Researcher: What surface does the binder cover on this target, a DUF2059 domain-containing protein from Candidatus Daviesbacteria?

Target: MDQKITAYLNSLVAEVFSSPQFAQIPQEQKSAWVEKINNYLNGVVIDTVIDSLTPEQINVIKDLPPDSQEMEDKIEEFASTQPLLAQDLEKQLNQAVANIKQNPQLLS

Starting minibinder: QSIIIYIIIKYLFPPGFFKDLYEALKKLEEEEPGLEGEEEVEKIKEIIKEILRPYAKEYNRALKEAMEEEEAQ

The predicted pose of the binder on its target:
């Protein structure tokens, strides 16, 4: 497991729990809220990454055969060639954390 | 940072994704024949997102259950 990625994701969750509404959550409920936070953040990741794909990249994906390794390699290649995607993803995830802190009902 | 993107993408491509995409694209062609260009691309993006969301939710549920088992020990 890449320790930098684990630390980053954990820092996002910790940031949510720093807010007053989340800091009072009992320890026994923490894992359920972590799941909700991760689901919301994964939705942001999915939206940001897929929206970054160009029409040419989408056309390649739609024509690939369903036997999956070639498609996985292609999508990984496409994401790696987007120089601003990492910055945009970080911005979108930080905004998502801020939104959750302002309105925890986004997780419901 | 590109490593973050790589791992997130690997994480989101479960074994059933590619079969689900193939079937959904066949259904799109049947329901909206002649769909092309930007409109087609946007529909395909939405299809991919909708396929990925349930797989990501299942992963997070399994992670939660693993965390609860470790805490109980």

Modeller: A mostly helical face, with hydrophobic residues such as Ile46, Ile50 and Ile75 and acidic ones such as Asp47, Asp51 and Glu72. All structures and binding effects here are computed, not measured. Each mutant is built on the best design so far and compared with it.

Researcher: Does p.Lys49Arg make the binder grip the target better?

Modeller: No, predicted binding is far worse. In the binder's third helix, Lys49 lies against target Ile46, Asp47 and Ile50 and pairs with Asp51. Arginine pairs with both aspartates but loses the hydrophobic contacts, and the pose shifts. Lysine's slimmer chain probably fits better.

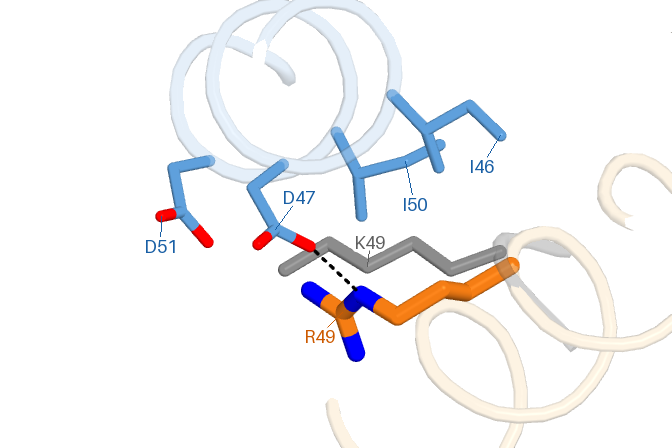
The p.Lys49Arg change by target Ile46, Asp47, Ile50 and Asp51, with the old side chain gray, the new orange and the target blue. Throughout, dashed lines are the polar contacts of just the one model drawn; the text follows the consensus of the predictions, so the two can differ.

Researcher: Would you expect p.Ile7Asn to loosen the hold?

Modeller: No, the predicted hold tightens, and this change stays. In the first helix, Ile7 touches target Asp2 and Ile5; asparagine keeps only Ile5, while binder residues 4 and 5 gain target Tyr8. The helix may settle better with a polar residue here.

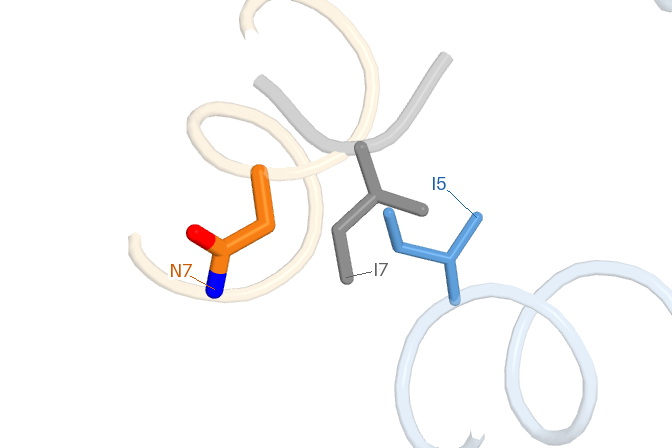
The p.Ile7Asn change by target Ile5, with the old binder laid onto the new pose.

Researcher: Tell me if p.Pro15Lys compromises binding.

Modeller: Yes, predicted binding weakens. Neither residue, at the start of the second helix, keeps steady contact with the target. Contacts slip at distant binder residues 1 and 67, but the cause is unclear.

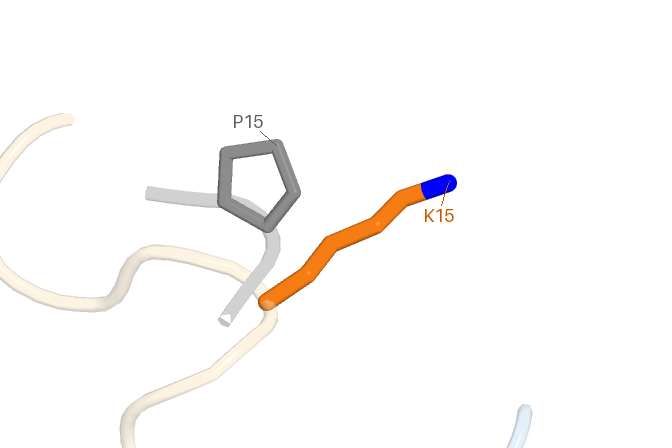
The p.Pro15Lys change, with no target residue near enough to draw.

Researcher: Does p.Tyr6Arg improve binding?

Modeller: No, predicted binding falls sharply. In the first helix, Tyr6 rests on target Ser80, whereas arginine only grazes Glu76. Binder Lys64 also loses target Ser31 and Ala32. In this design, arginine seems to surrender a contact without securing a charge pair.

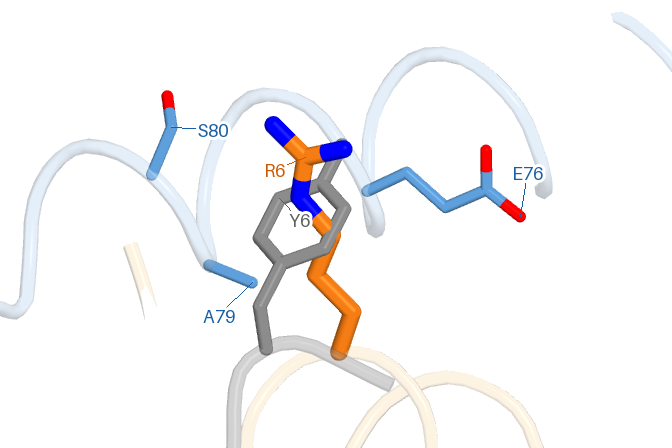
The p.Tyr6Arg change by target Glu76, Ala79 and Ser80, with the old binder laid onto the new pose.

Researcher: Would you expect p.Ile4Leu/p.Tyr6Arg/p.Pro15Lys to loosen the hold?

Modeller: Yes, the modelled hold loosens greatly. First-helix residue 4 moves from target Tyr8 to Ile5, Arg6 finds no steady partner, and Lys15 only brushes target Glu72. The latter two changes each hurt alone, so leucine's share is unknown.

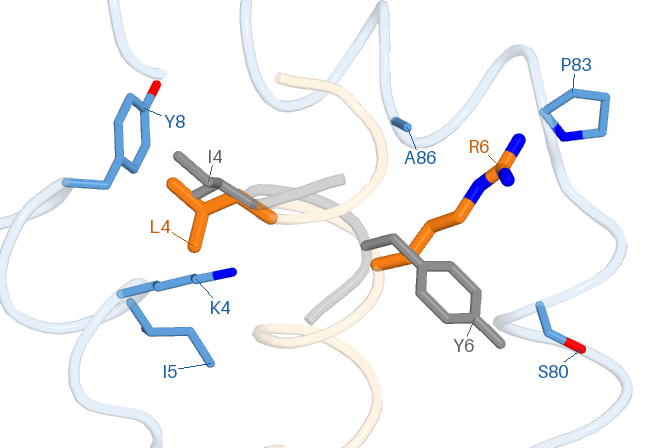
The p.Ile4Leu and p.Tyr6Arg changes near target Ile5, Tyr8 and Ser80.

Researcher: Tell me if p.Ile48Met compromises binding.

Modeller: No, predicted binding is about the same. In the third helix, methionine keeps isoleucine's contact with target Ile50 and also reaches Leu53. Either hydrophobic side chain seems adequate, and Ile48 stays for now.

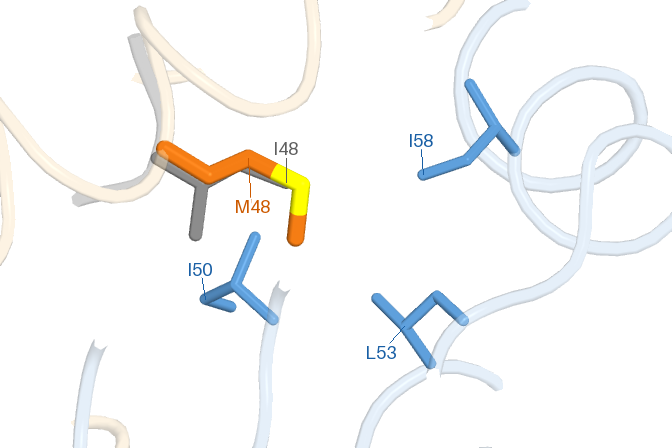
The p.Ile48Met change by target Ile50, Leu53 and Ile58.

Researcher: Does p.Ile4Leu/p.Phe17Asn/p.Ile44Leu make it bind better?

Modeller: No, it is predicted to bind far worse. Residue 4 again trades target Tyr8 for Ile5. Second-helix Phe17 has no steady target contact, and asparagine scarcely meets target Asp67. Third-helix residue 44 keeps target Ile58 and adds Lys62, while binder Glu46 comes near the like-charged target Asp51. No single change can be blamed.

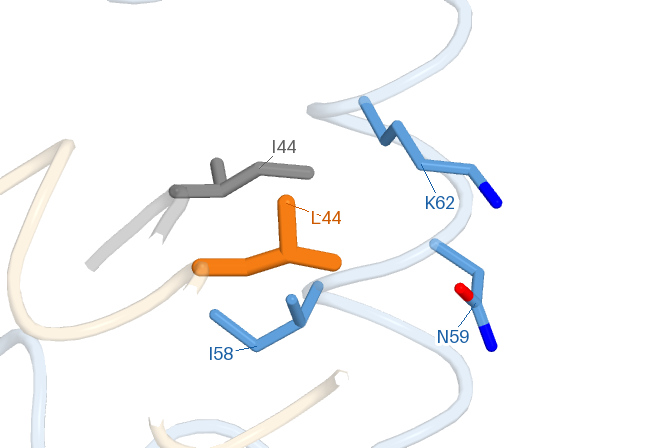
The p.Ile44Leu change by target Ile58, Asn59 and Lys62.

Researcher: Would you expect p.Asn60Gln to loosen the hold?

Modeller: Yes, the predicted hold is much looser. Third-helix Asn60 sits against target Asn38 and hydrogen-bonds to Asn39 and Asn42. Glutamine loses the Asn42 bond, suggesting that its extra carbon carries the amide too far to serve both partners.

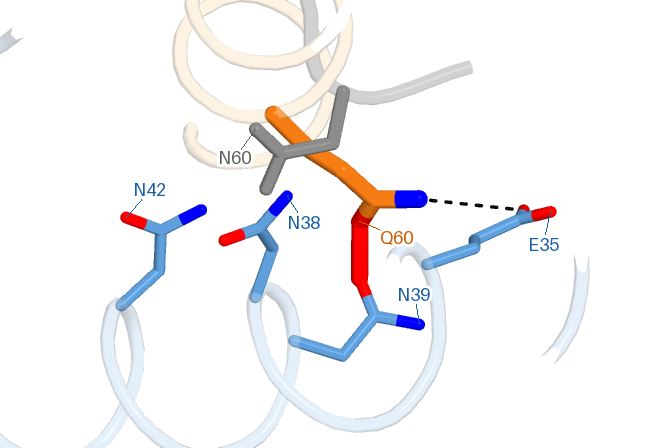
The p.Asn60Gln change by target Glu35, Asn38, Asn39 and Asn42.

Researcher: Tell me if p.Phe18Tyr/p.Ile48Met/p.Glu50Ser compromises binding.

Modeller: It doesn't; predicted binding strengthens, and all three carry forward. Second-helix Tyr18 keeps phenylalanine's contacts with target Met71 and Ile75 and adds Glu72. Met48 again reaches target Leu53, and third-helix residue 50 has no steady contact either way. Methionine alone was neutral, so tyrosine's polar tip or the removal of an acid facing an acidic target may help, but neither is isolated.

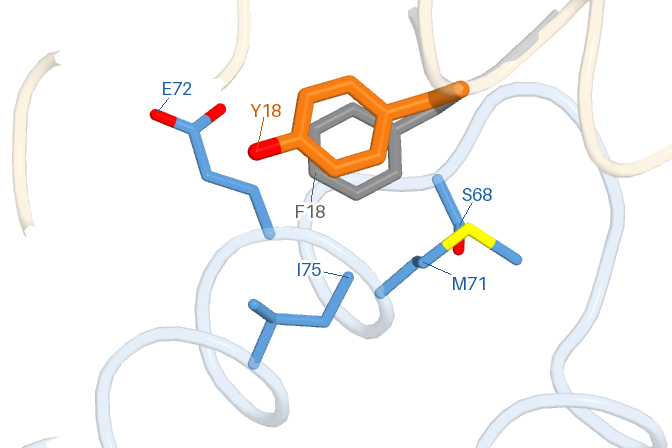
The p.Phe18Tyr change by target Ser68, Met71, Glu72 and Ile75.

Researcher: Does p.Ile8Leu improve binding?

Modeller: No, predicted binding stays about level, so Ile8 remains. This first-helix position keeps target Val45 and exchanges Tyr8 for Ile5, apparently an even trade of hydrophobic contacts.

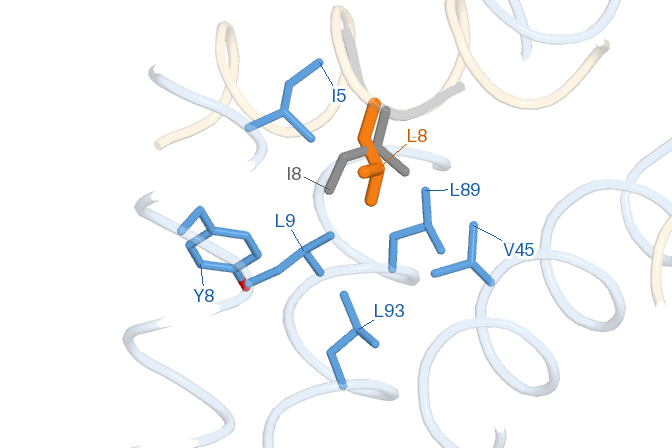
The p.Ile8Leu change by target Ile5, Tyr8 and Val45.

Researcher: Would you expect p.Tyr6Arg to loosen the hold of this design?

Modeller: No, the predicted hold tightens, and the change is kept. Arginine gives up tyrosine's contact with target Ser80 but now forms a salt bridge with Glu76, while binder Lys10 pairs with target Glu72. Both earlier Arg6 mutants lacked the Glu76 bridge, so arginine appears to pay off only when the surrounding design lets it form.

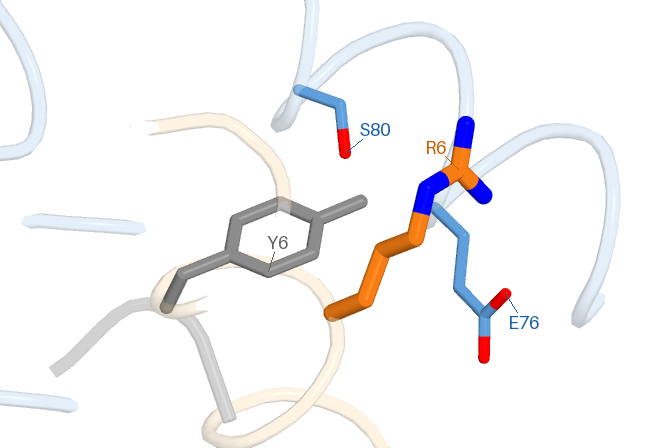
The p.Tyr6Arg change by target Glu76 and Ser80, with the old binder laid onto the new pose.

Researcher: Tell me if p.Tyr11Ile compromises binding.

Modeller: No, predicted binding is essentially intact, though Tyr11 is retained. Its ring, on the first helix, covers target Ile5, Thr6 and Leu9, while isoleucine only skims Ile5. Those contacts may be dispensable, or offset by binder Lys10 reaching target Glu76.

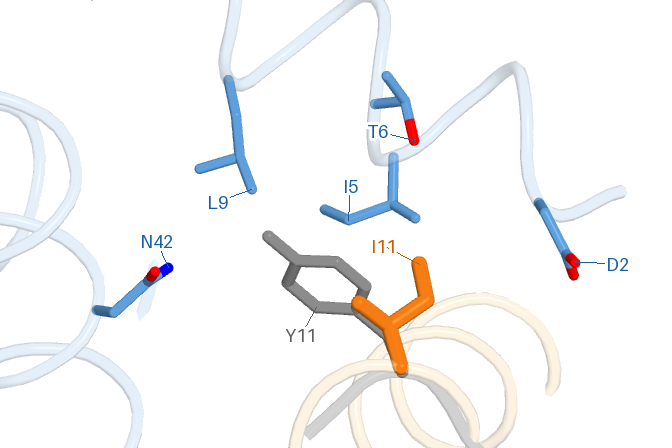
The p.Tyr11Ile change by target Ile5, Thr6 and Leu9.

Researcher: Does p.Pro15Lys make this design bind better?

Modeller: No, predicted binding hardly moves, so proline stays. Unlike proline, lysine here hydrogen-bonds to target Gln69 and pairs with Glu72. These bonds may just repay the cost of losing a rigid helix starter, which would fit its earlier loss without them.

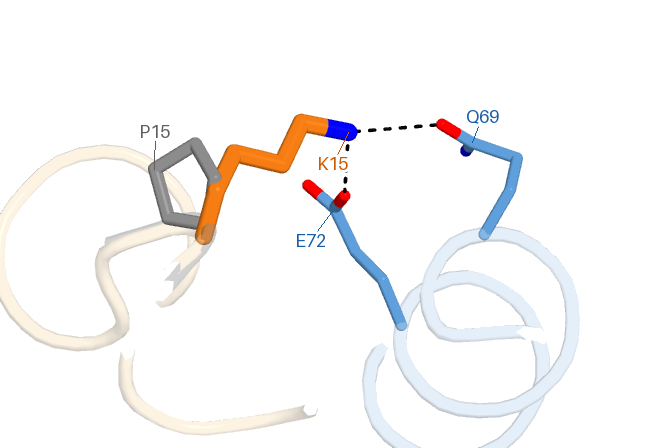
The p.Pro15Lys change by target Gln69 and Glu72.

Researcher: Would you expect p.Arg61Tyr to loosen the hold?

Modeller: Yes, the modelled hold is far weaker. Third-helix Arg61 lies against target Glu35, while tyrosine makes no steady contact, and binder Lys10 loses its bridge to target Glu72. A long, positive side chain plausibly suits this acidic spot better.

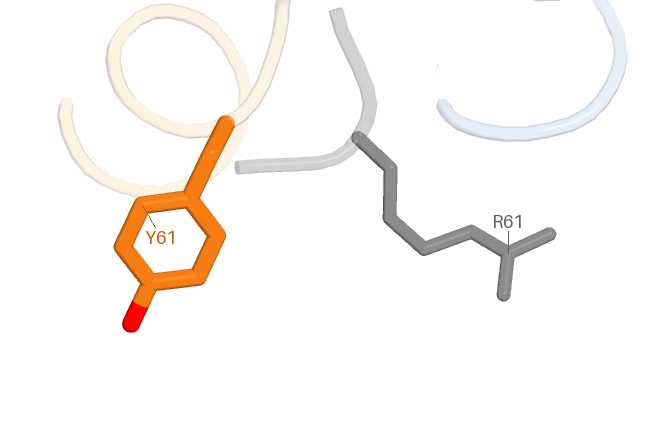
The p.Arg61Tyr change, with the old binder laid onto the new pose and no target residue near enough to draw.

Researcher: Tell me if p.Ile51Glu compromises binding.

Modeller: Yes, predicted binding drops. Neither residue at this third-helix position steadily touches the target, so contacts don't explain it. The added acid might disturb the binder's own packing or repel the acidic surface.

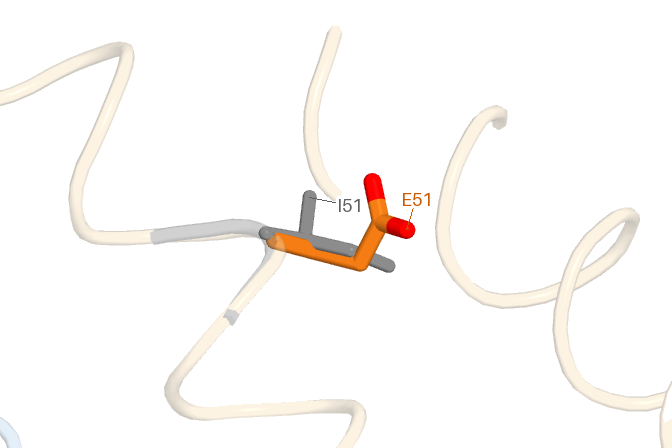
The p.Ile51Glu change, with no target residue near enough to draw.

Researcher: Does p.Lys45Ile improve binding?

Modeller: No, predicted binding is much worse. Third-helix Lys45 lies along target Ile50, Leu53 and Ile58 and hydrogen-bonds to the backbone of Asp51 and Leu53. Isoleucine keeps only Ile50 and Ile58, and the missing amine likely explains the loss.

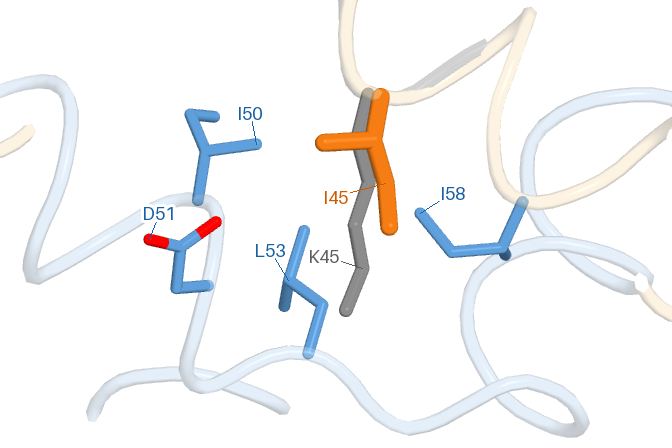
The p.Lys45Ile change by target Ile50, Asp51, Leu53 and Ile58.

Researcher: Which design is best overall?

Modeller: The one carrying p.Tyr6Arg/p.Ile7Asn/p.Phe18Tyr/p.Ile48Met/p.Glu50Ser. It is predicted to bind far better than the starting design, with a confidently modelled interface.

Final minibinder: QSIIIRNIIKYLFPPGFYKDLYEALKKLEEEEPGLEGEEEVEKIKEIMKSILRPYAKEYNRALKEAMEEEEAQ

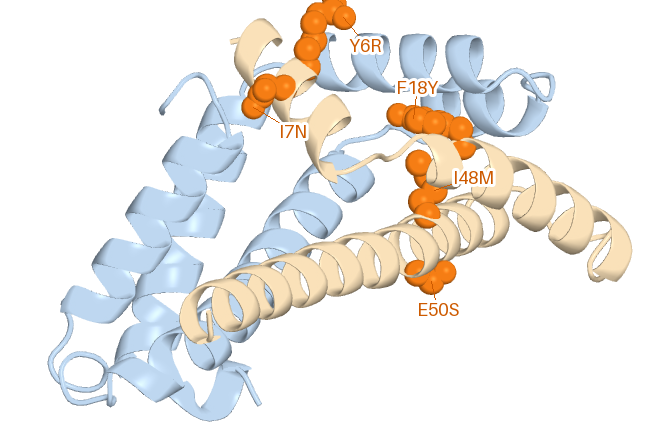
The final complex, with the target pale blue, the binder pale orange and the changed side chains as orange spheres.

Researcher: What does this target want from a binder?

Modeller: The predictions favor side chains that combine packing with well-placed polar ends. On the binder's third helix, that means Lys45 bonding to the target backbone, Lys49 spanning target Ile46, Ile50 and Asp51, the short amide of Asn60 linking target Asn39 and Asn42, and Arg61 against target Glu35.

Elsewhere they favor polar Asn7, an aromatic residue 18 over target Met71 and Ile75, and Arg6, provided it can pair with target Glu76. Binder positions 8, 11 and 48 tolerate the hydrophobic swaps tried.

They disfavor arginine at binder position 49, glutamine at 60, isoleucine at 45, tyrosine at 61 and glutamate at 51. An added salt bridge alone is no guarantee of stronger predicted binding, especially when it costs hydrophobic packing.